# Substitutions in a minibinder against a clostridial PRC-barrel protein

The target was a PRC-barrel domain-containing protein from Clostridia.

Target sequence: MHKAREIIGLPVVSLDTGEEIGVVTDLLWSHPQKKIICLVVEEKSGFNHKHQLPFTNINSIGKDAVTVSSAEVMEEEREHLDAASLNQKEGELVLTQDGENLGTLNDVIFDVNDGKLLGYELSTGLVGDLLTGRMVMSPEMVATWGKEAIIAGCTGANRGDQGAVSDMQW

Starting binder: DAVLVLVRPRPDDPTKVDVFLYFRIGPFPMVYYMTVPKDEAERLAREVVRKIEELFKIDFPITFRYENQ

Nothing was measured experimentally; all structures and effects on binding are computational predictions.

## Variant 1

Due to Y22E, Y32W, T35I and R43Q, the predicted interaction was severely undermined. The bulkier W32, in the binder's third strand, lost tyrosine's packing against target L126 and R134, while neighbouring Y33 lost its hydrogen bonds to target K3 and E121. Binder E22 left target W170 for A164 and V165. No single substitution could be blamed.

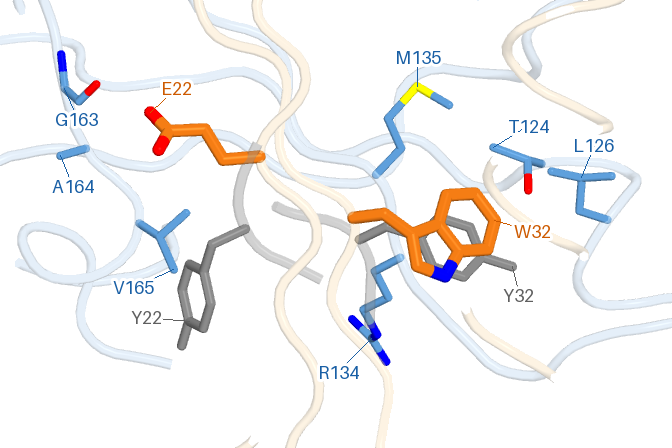
Y32W and Y22E near target T124, L126, R134, M135 and V165, with old side chains gray, new ones orange and target residues blue. Only one of the repeated predictions is pictured each time, with dashes for its possible hydrogen bonds; the discussion ignores those that don't recur across predictions.

## Variant 2

With Y22S and P27S, the modelled binder held the target about as firmly. The small serine at second-strand position 22 gave up packing on target W170, but binder R8 gained a hydrogen bond to that residue's backbone, perhaps compensating. Loop position 27 remained peripheral.

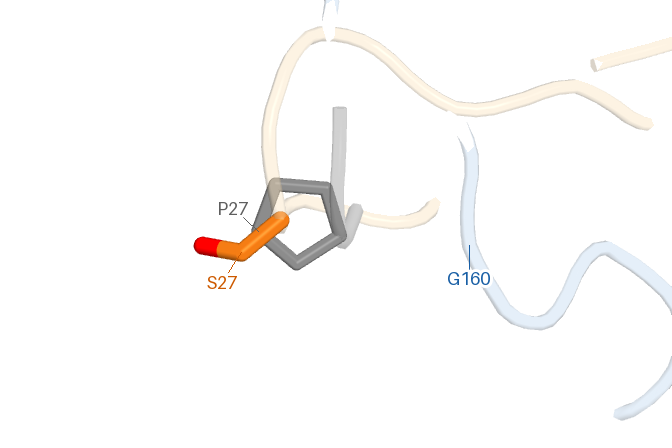
P27S beside target G160.

## Variant 3

Introducing L4Q, F23M, I25V and V31Y produced no appreciable shift in predicted binding. Binder Y31 kept the backbone hydrogen bond to target V136 and traded packing on W170 for V136, V165 and M168. The shorter binder V25 retained target M141 but lost C154. Positions 4 and 23 made no lasting contact.

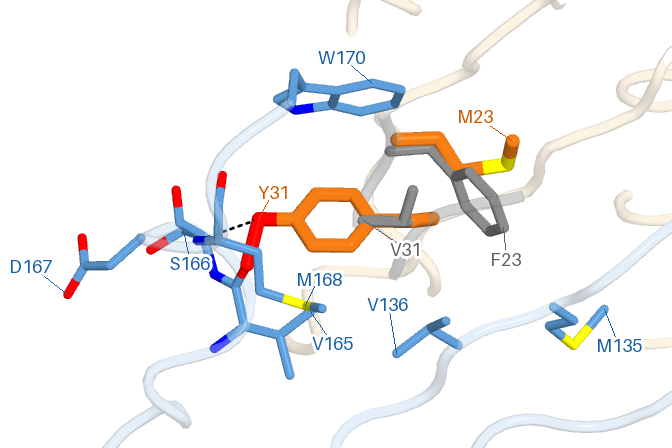
V31Y and F23M with target M135, V136, V165, M168 and W170.

## Variant 4

F23W, F28V, E47W and F56W together greatly hurt predicted binding. In the binder's helix, W56 exchanged target M141 for M135, which W23 also contacted. The binder shifted, and its V48 and I52 lost target V127 and L126, respectively. The added tryptophans may have crowded this hydrophobic patch.

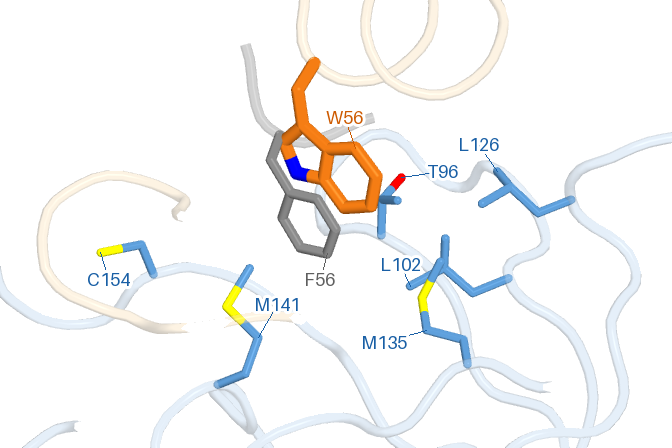
F56W among target L102, L126, M135 and M141.

## Variant 5

If D1Q and P27K were made, binding would probably be little affected. Binder Q1 removed a negative charge near target D161, and K27 only grazed target R159 and Q162. Relieving that repulsion apparently counted for little.

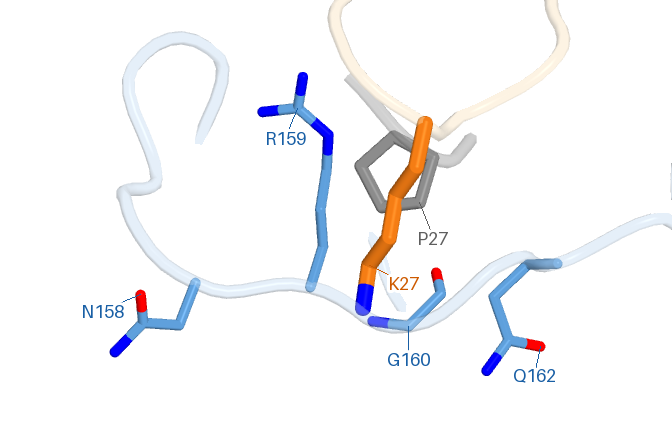
P27K near target N158, R159, G160 and Q162.

## Variant 6

Due to F20L, R24I, I52L and F56Y, the modelled interaction was greatly weakened. Binder L20 still packed on target W170, but in the helix L52 lost target L126 and Y56 lost M141. The binder moved, suggesting that the altered branching or added hydroxyl fitted this nonpolar surface poorly.

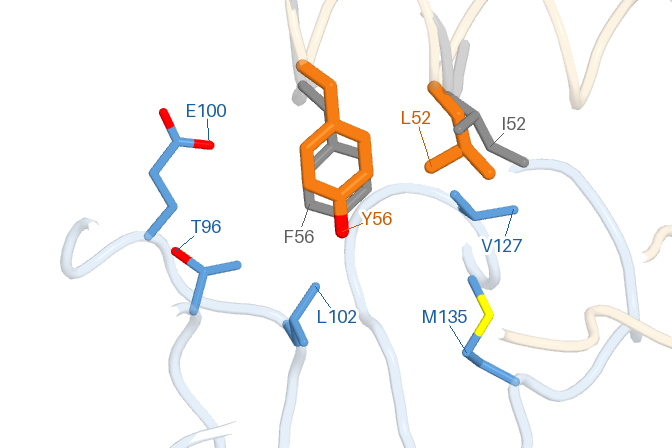
F56Y and I52L near target E100, L102, V127 and M135, with the old binder laid onto the new pose.

## Variant 7

With T35S and L44Y, the binder was predicted to hold the target about as firmly. Helix residue 44 switched from target V127 to L130, exchanging one hydrophobic partner for another. Binder I52 lost target L126 without evident cost, and position 35 stayed out of steady contact.

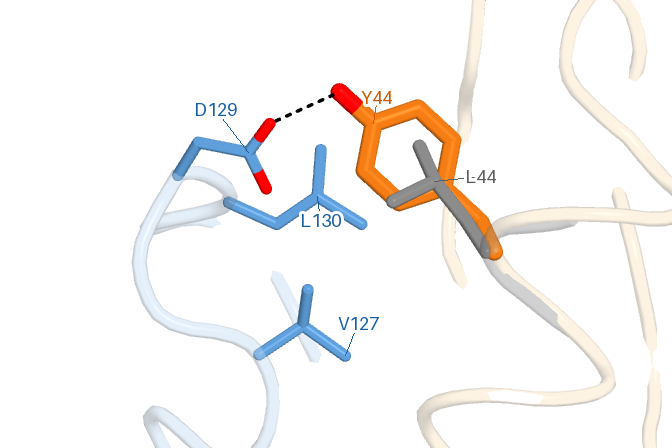
L44Y beside target V127, D129 and L130.

## Variant 8

Introducing Y32D and Y33A caused a steep decline in predicted binding, and the binder could no longer be placed reliably. In the template, Y32 lay against target T124, L126 and G133–M135, while Y33 hydrogen-bonded to target K3 and E121. Removing both rings and putting a charge against a partly hydrophobic surface probably dismantled the centre of the interface.

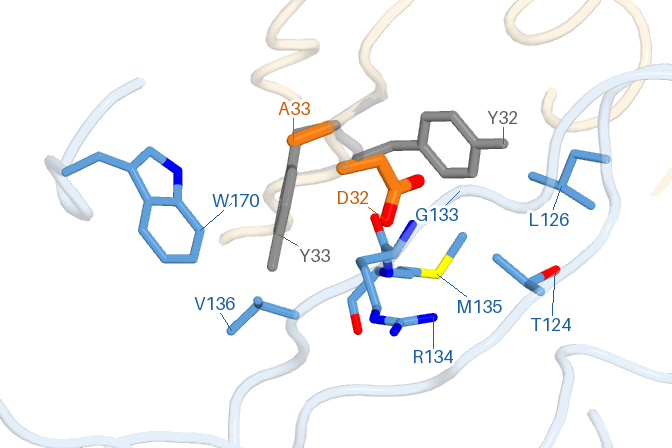
Y32D and Y33A laid onto the earlier design's pose, near target T124, L126, R134, M135 and W170.

## Variant 9

The pair D1Y and V31F hurt predicted binding. Binder F31 kept the backbone bond to target V136 and packed on it, but lost W170 without reaching V165 and M168 as the tolerated Y31 had. That might explain the difference, although Y1, which made no stable contact, could also have contributed.

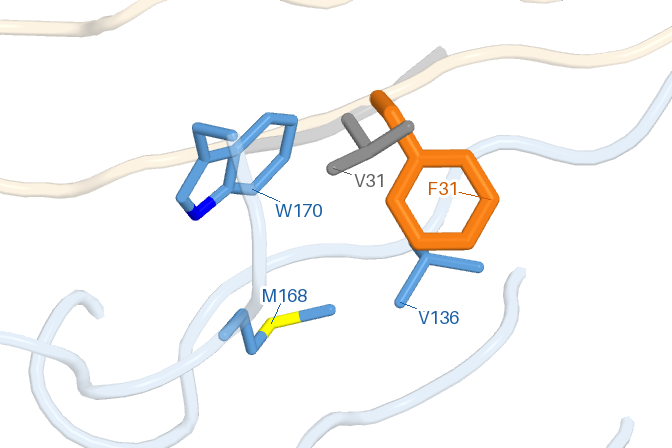
V31F with target V136, M168 and W170.

## Variant 10

If D1Q, P27K, F28S and M34F were made, binding would probably be improved. Binder S28 kept target M141 but released E140, K27 settled against the oppositely charged target D161, and F34 only brushed target G133. Binder Y32 gained a hydrogen bond to the backbone of target T124. Because D1Q and P27K alone had been neutral, the gain likely required F28S, M34F or both. This variant became the template.

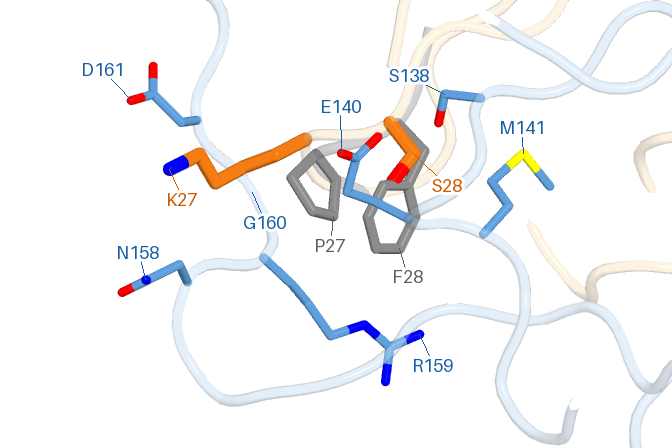
F28S and P27K near target S138, E140, M141 and D161.

## Variant 11

Due to R24F, V31L, Y32F and L55I, the predicted interaction was badly undermined. Binder F32 preserved the ring's packing but, lacking a hydroxyl, lost the bond to target T124. Binder L31 added packing on target V136, and I55 exchanged target T96 for L102. The binder also shifted, so the missing hydroxyl was only one plausible cause.

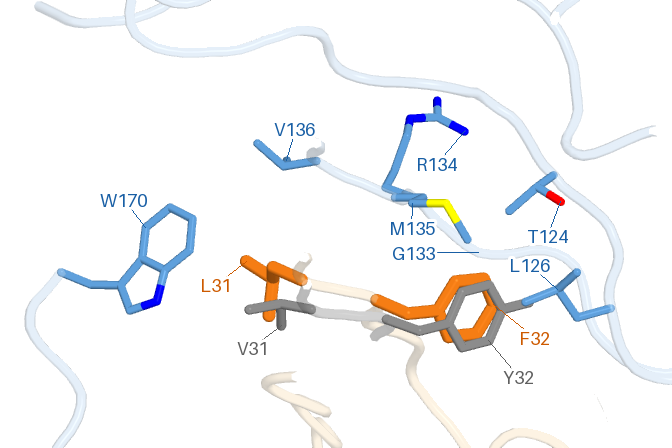
Y32F and V31L with target T124, L126, R134, M135, V136 and W170.

## Variant 12

With S28D and Y32I, the modelled binder held the target far less firmly. Binder I32 retained only target M135, and the complex rearranged. A branched aliphatic side chain seemed unable to replace the broad ring. Binder D28 still touched target M141 but added a potentially unfavorable charge near E140.

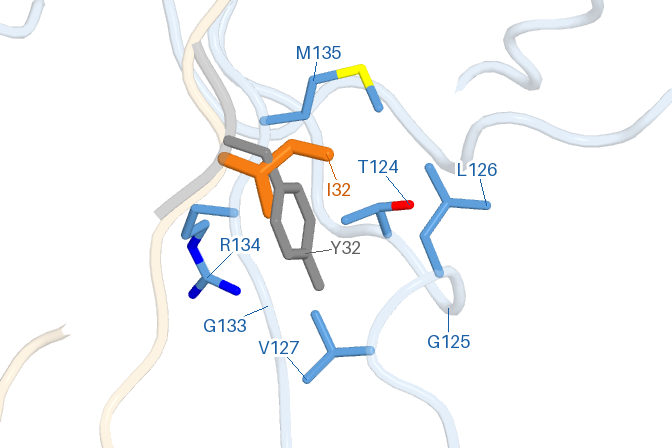
Y32I beside target T124, L126, G133, R134 and M135.

## Variant 13

Introducing F23I, G26R, P29T and M30W sharply reduced predicted binding and left no trustworthy binding orientation. In the template, P29 had paired with the backbone of target S138, and M30 had nestled against target M135, M137 and M141. A rigid tryptophan may not fit where flexible methionine did, though replacing the glycine or proline could also have distorted the approach to the strand.

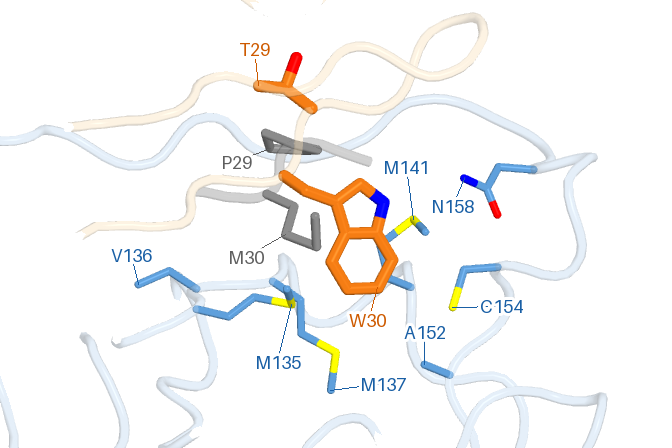
M30W and P29T near target M135, V136, M137 and M141.

## Variant 14

R24Q and Y32L together were predicted to hurt binding severely. Binder L32 kept target L126 and M135 but lost T124, G133 and R134, along with the hydrogen bond. Q24 gave up only glancing contacts, so position 32 was the likelier cause, and hydrophobicity alone appeared insufficient there.

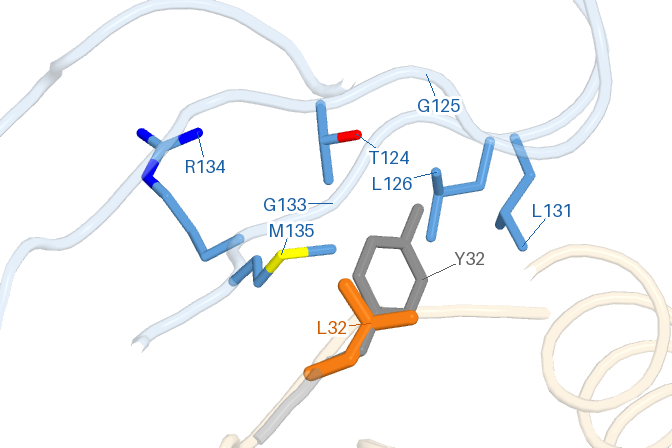
Y32L with target T124, L126, G133, R134 and M135.

## Variant 15

If Y32T and Y33D were made, binding would probably be heavily compromised. Binder T32 hydrogen-bonded to the backbone of target R134 but packed only on M135. Binder D33 retained backbone pairing with target R134 while losing the bonds to K3 and E121. Strand pairing apparently could not make up for the missing tyrosines.

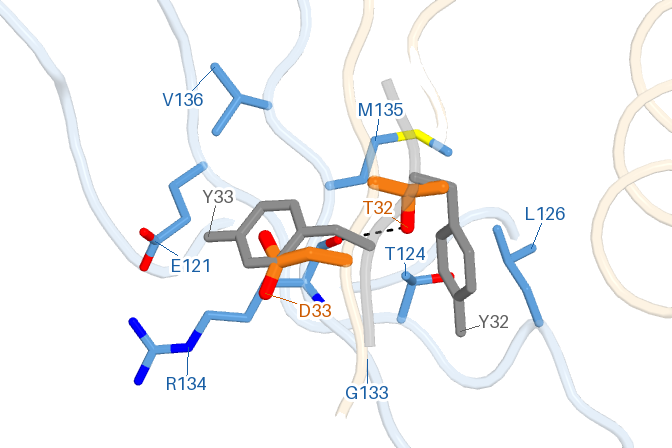
Y32T and Y33D near target E121, T124, L126, R134 and M135.

## Variant 16

Due to V31L and K51E, the predicted interaction was reinforced. The longer binder L31 packed on both target V136 and W170 and kept its backbone bond. In the helix, E51 stayed against target L126 and gained a hydrogen bond to the backbone of V127, consistent with a carboxylate accepting from an amide. Binder Y32 also gained a bond to the backbone of target G133. The individual contributions were not separated, and both substitutions were kept.

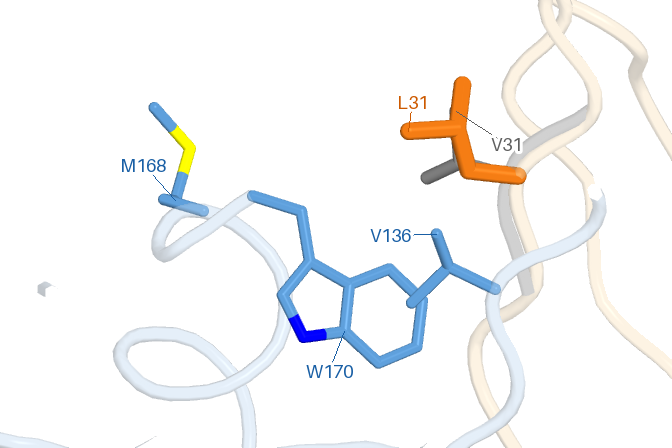
V31L with target V136, M168 and W170.

## Final design and interface requirements

Variant 16 was the best design, carrying D1Q, P27K, F28S, V31L, M34F and K51E. It had a confidently modelled interface and was predicted to bind better than the starting binder.

Final binder: QAVLVLVRPRPDDPTKVDVFLYFRIGKSPMLYYFTVPKDEAERLAREVVREIEELFKIDFPITFRYENQ

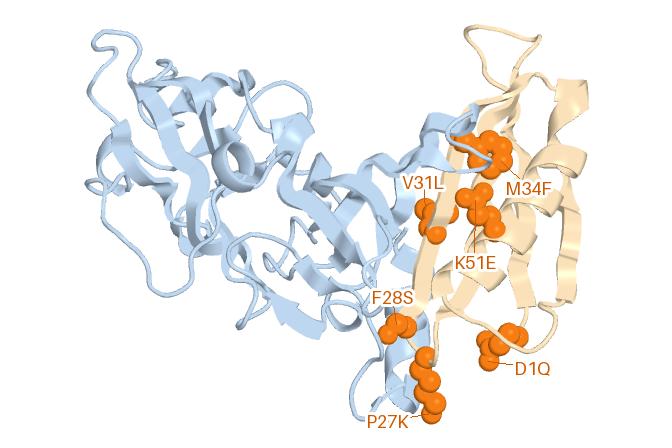
The final complex, with the target pale blue, the binder pale orange and side chains that differ from the start as orange spheres.

The predictions favor a binder strand whose positions 29, 31 and 33 pair with the backbone of target S138, V136 and R134. At binder position 32 they favor tyrosine, whose ring covers target L126 and M135 while its hydroxyl can reach the target backbone. Every variant replacing it fared much worse, although each carried other substitutions. They also favor binder Y33 for target K3 and E121, flexible M30 against target M135, M137 and M141, and L31 spanning target V136 and W170. A small serine suffices at binder position 28.

In the binder's helix, the predictions favor E51 beside target L126 and V127, and F56 against target L102. They disfavor small or acidic replacements for Y32 and Y33 and, less certainly, extra bulk at positions 30 and 56 or phenylalanine at 31.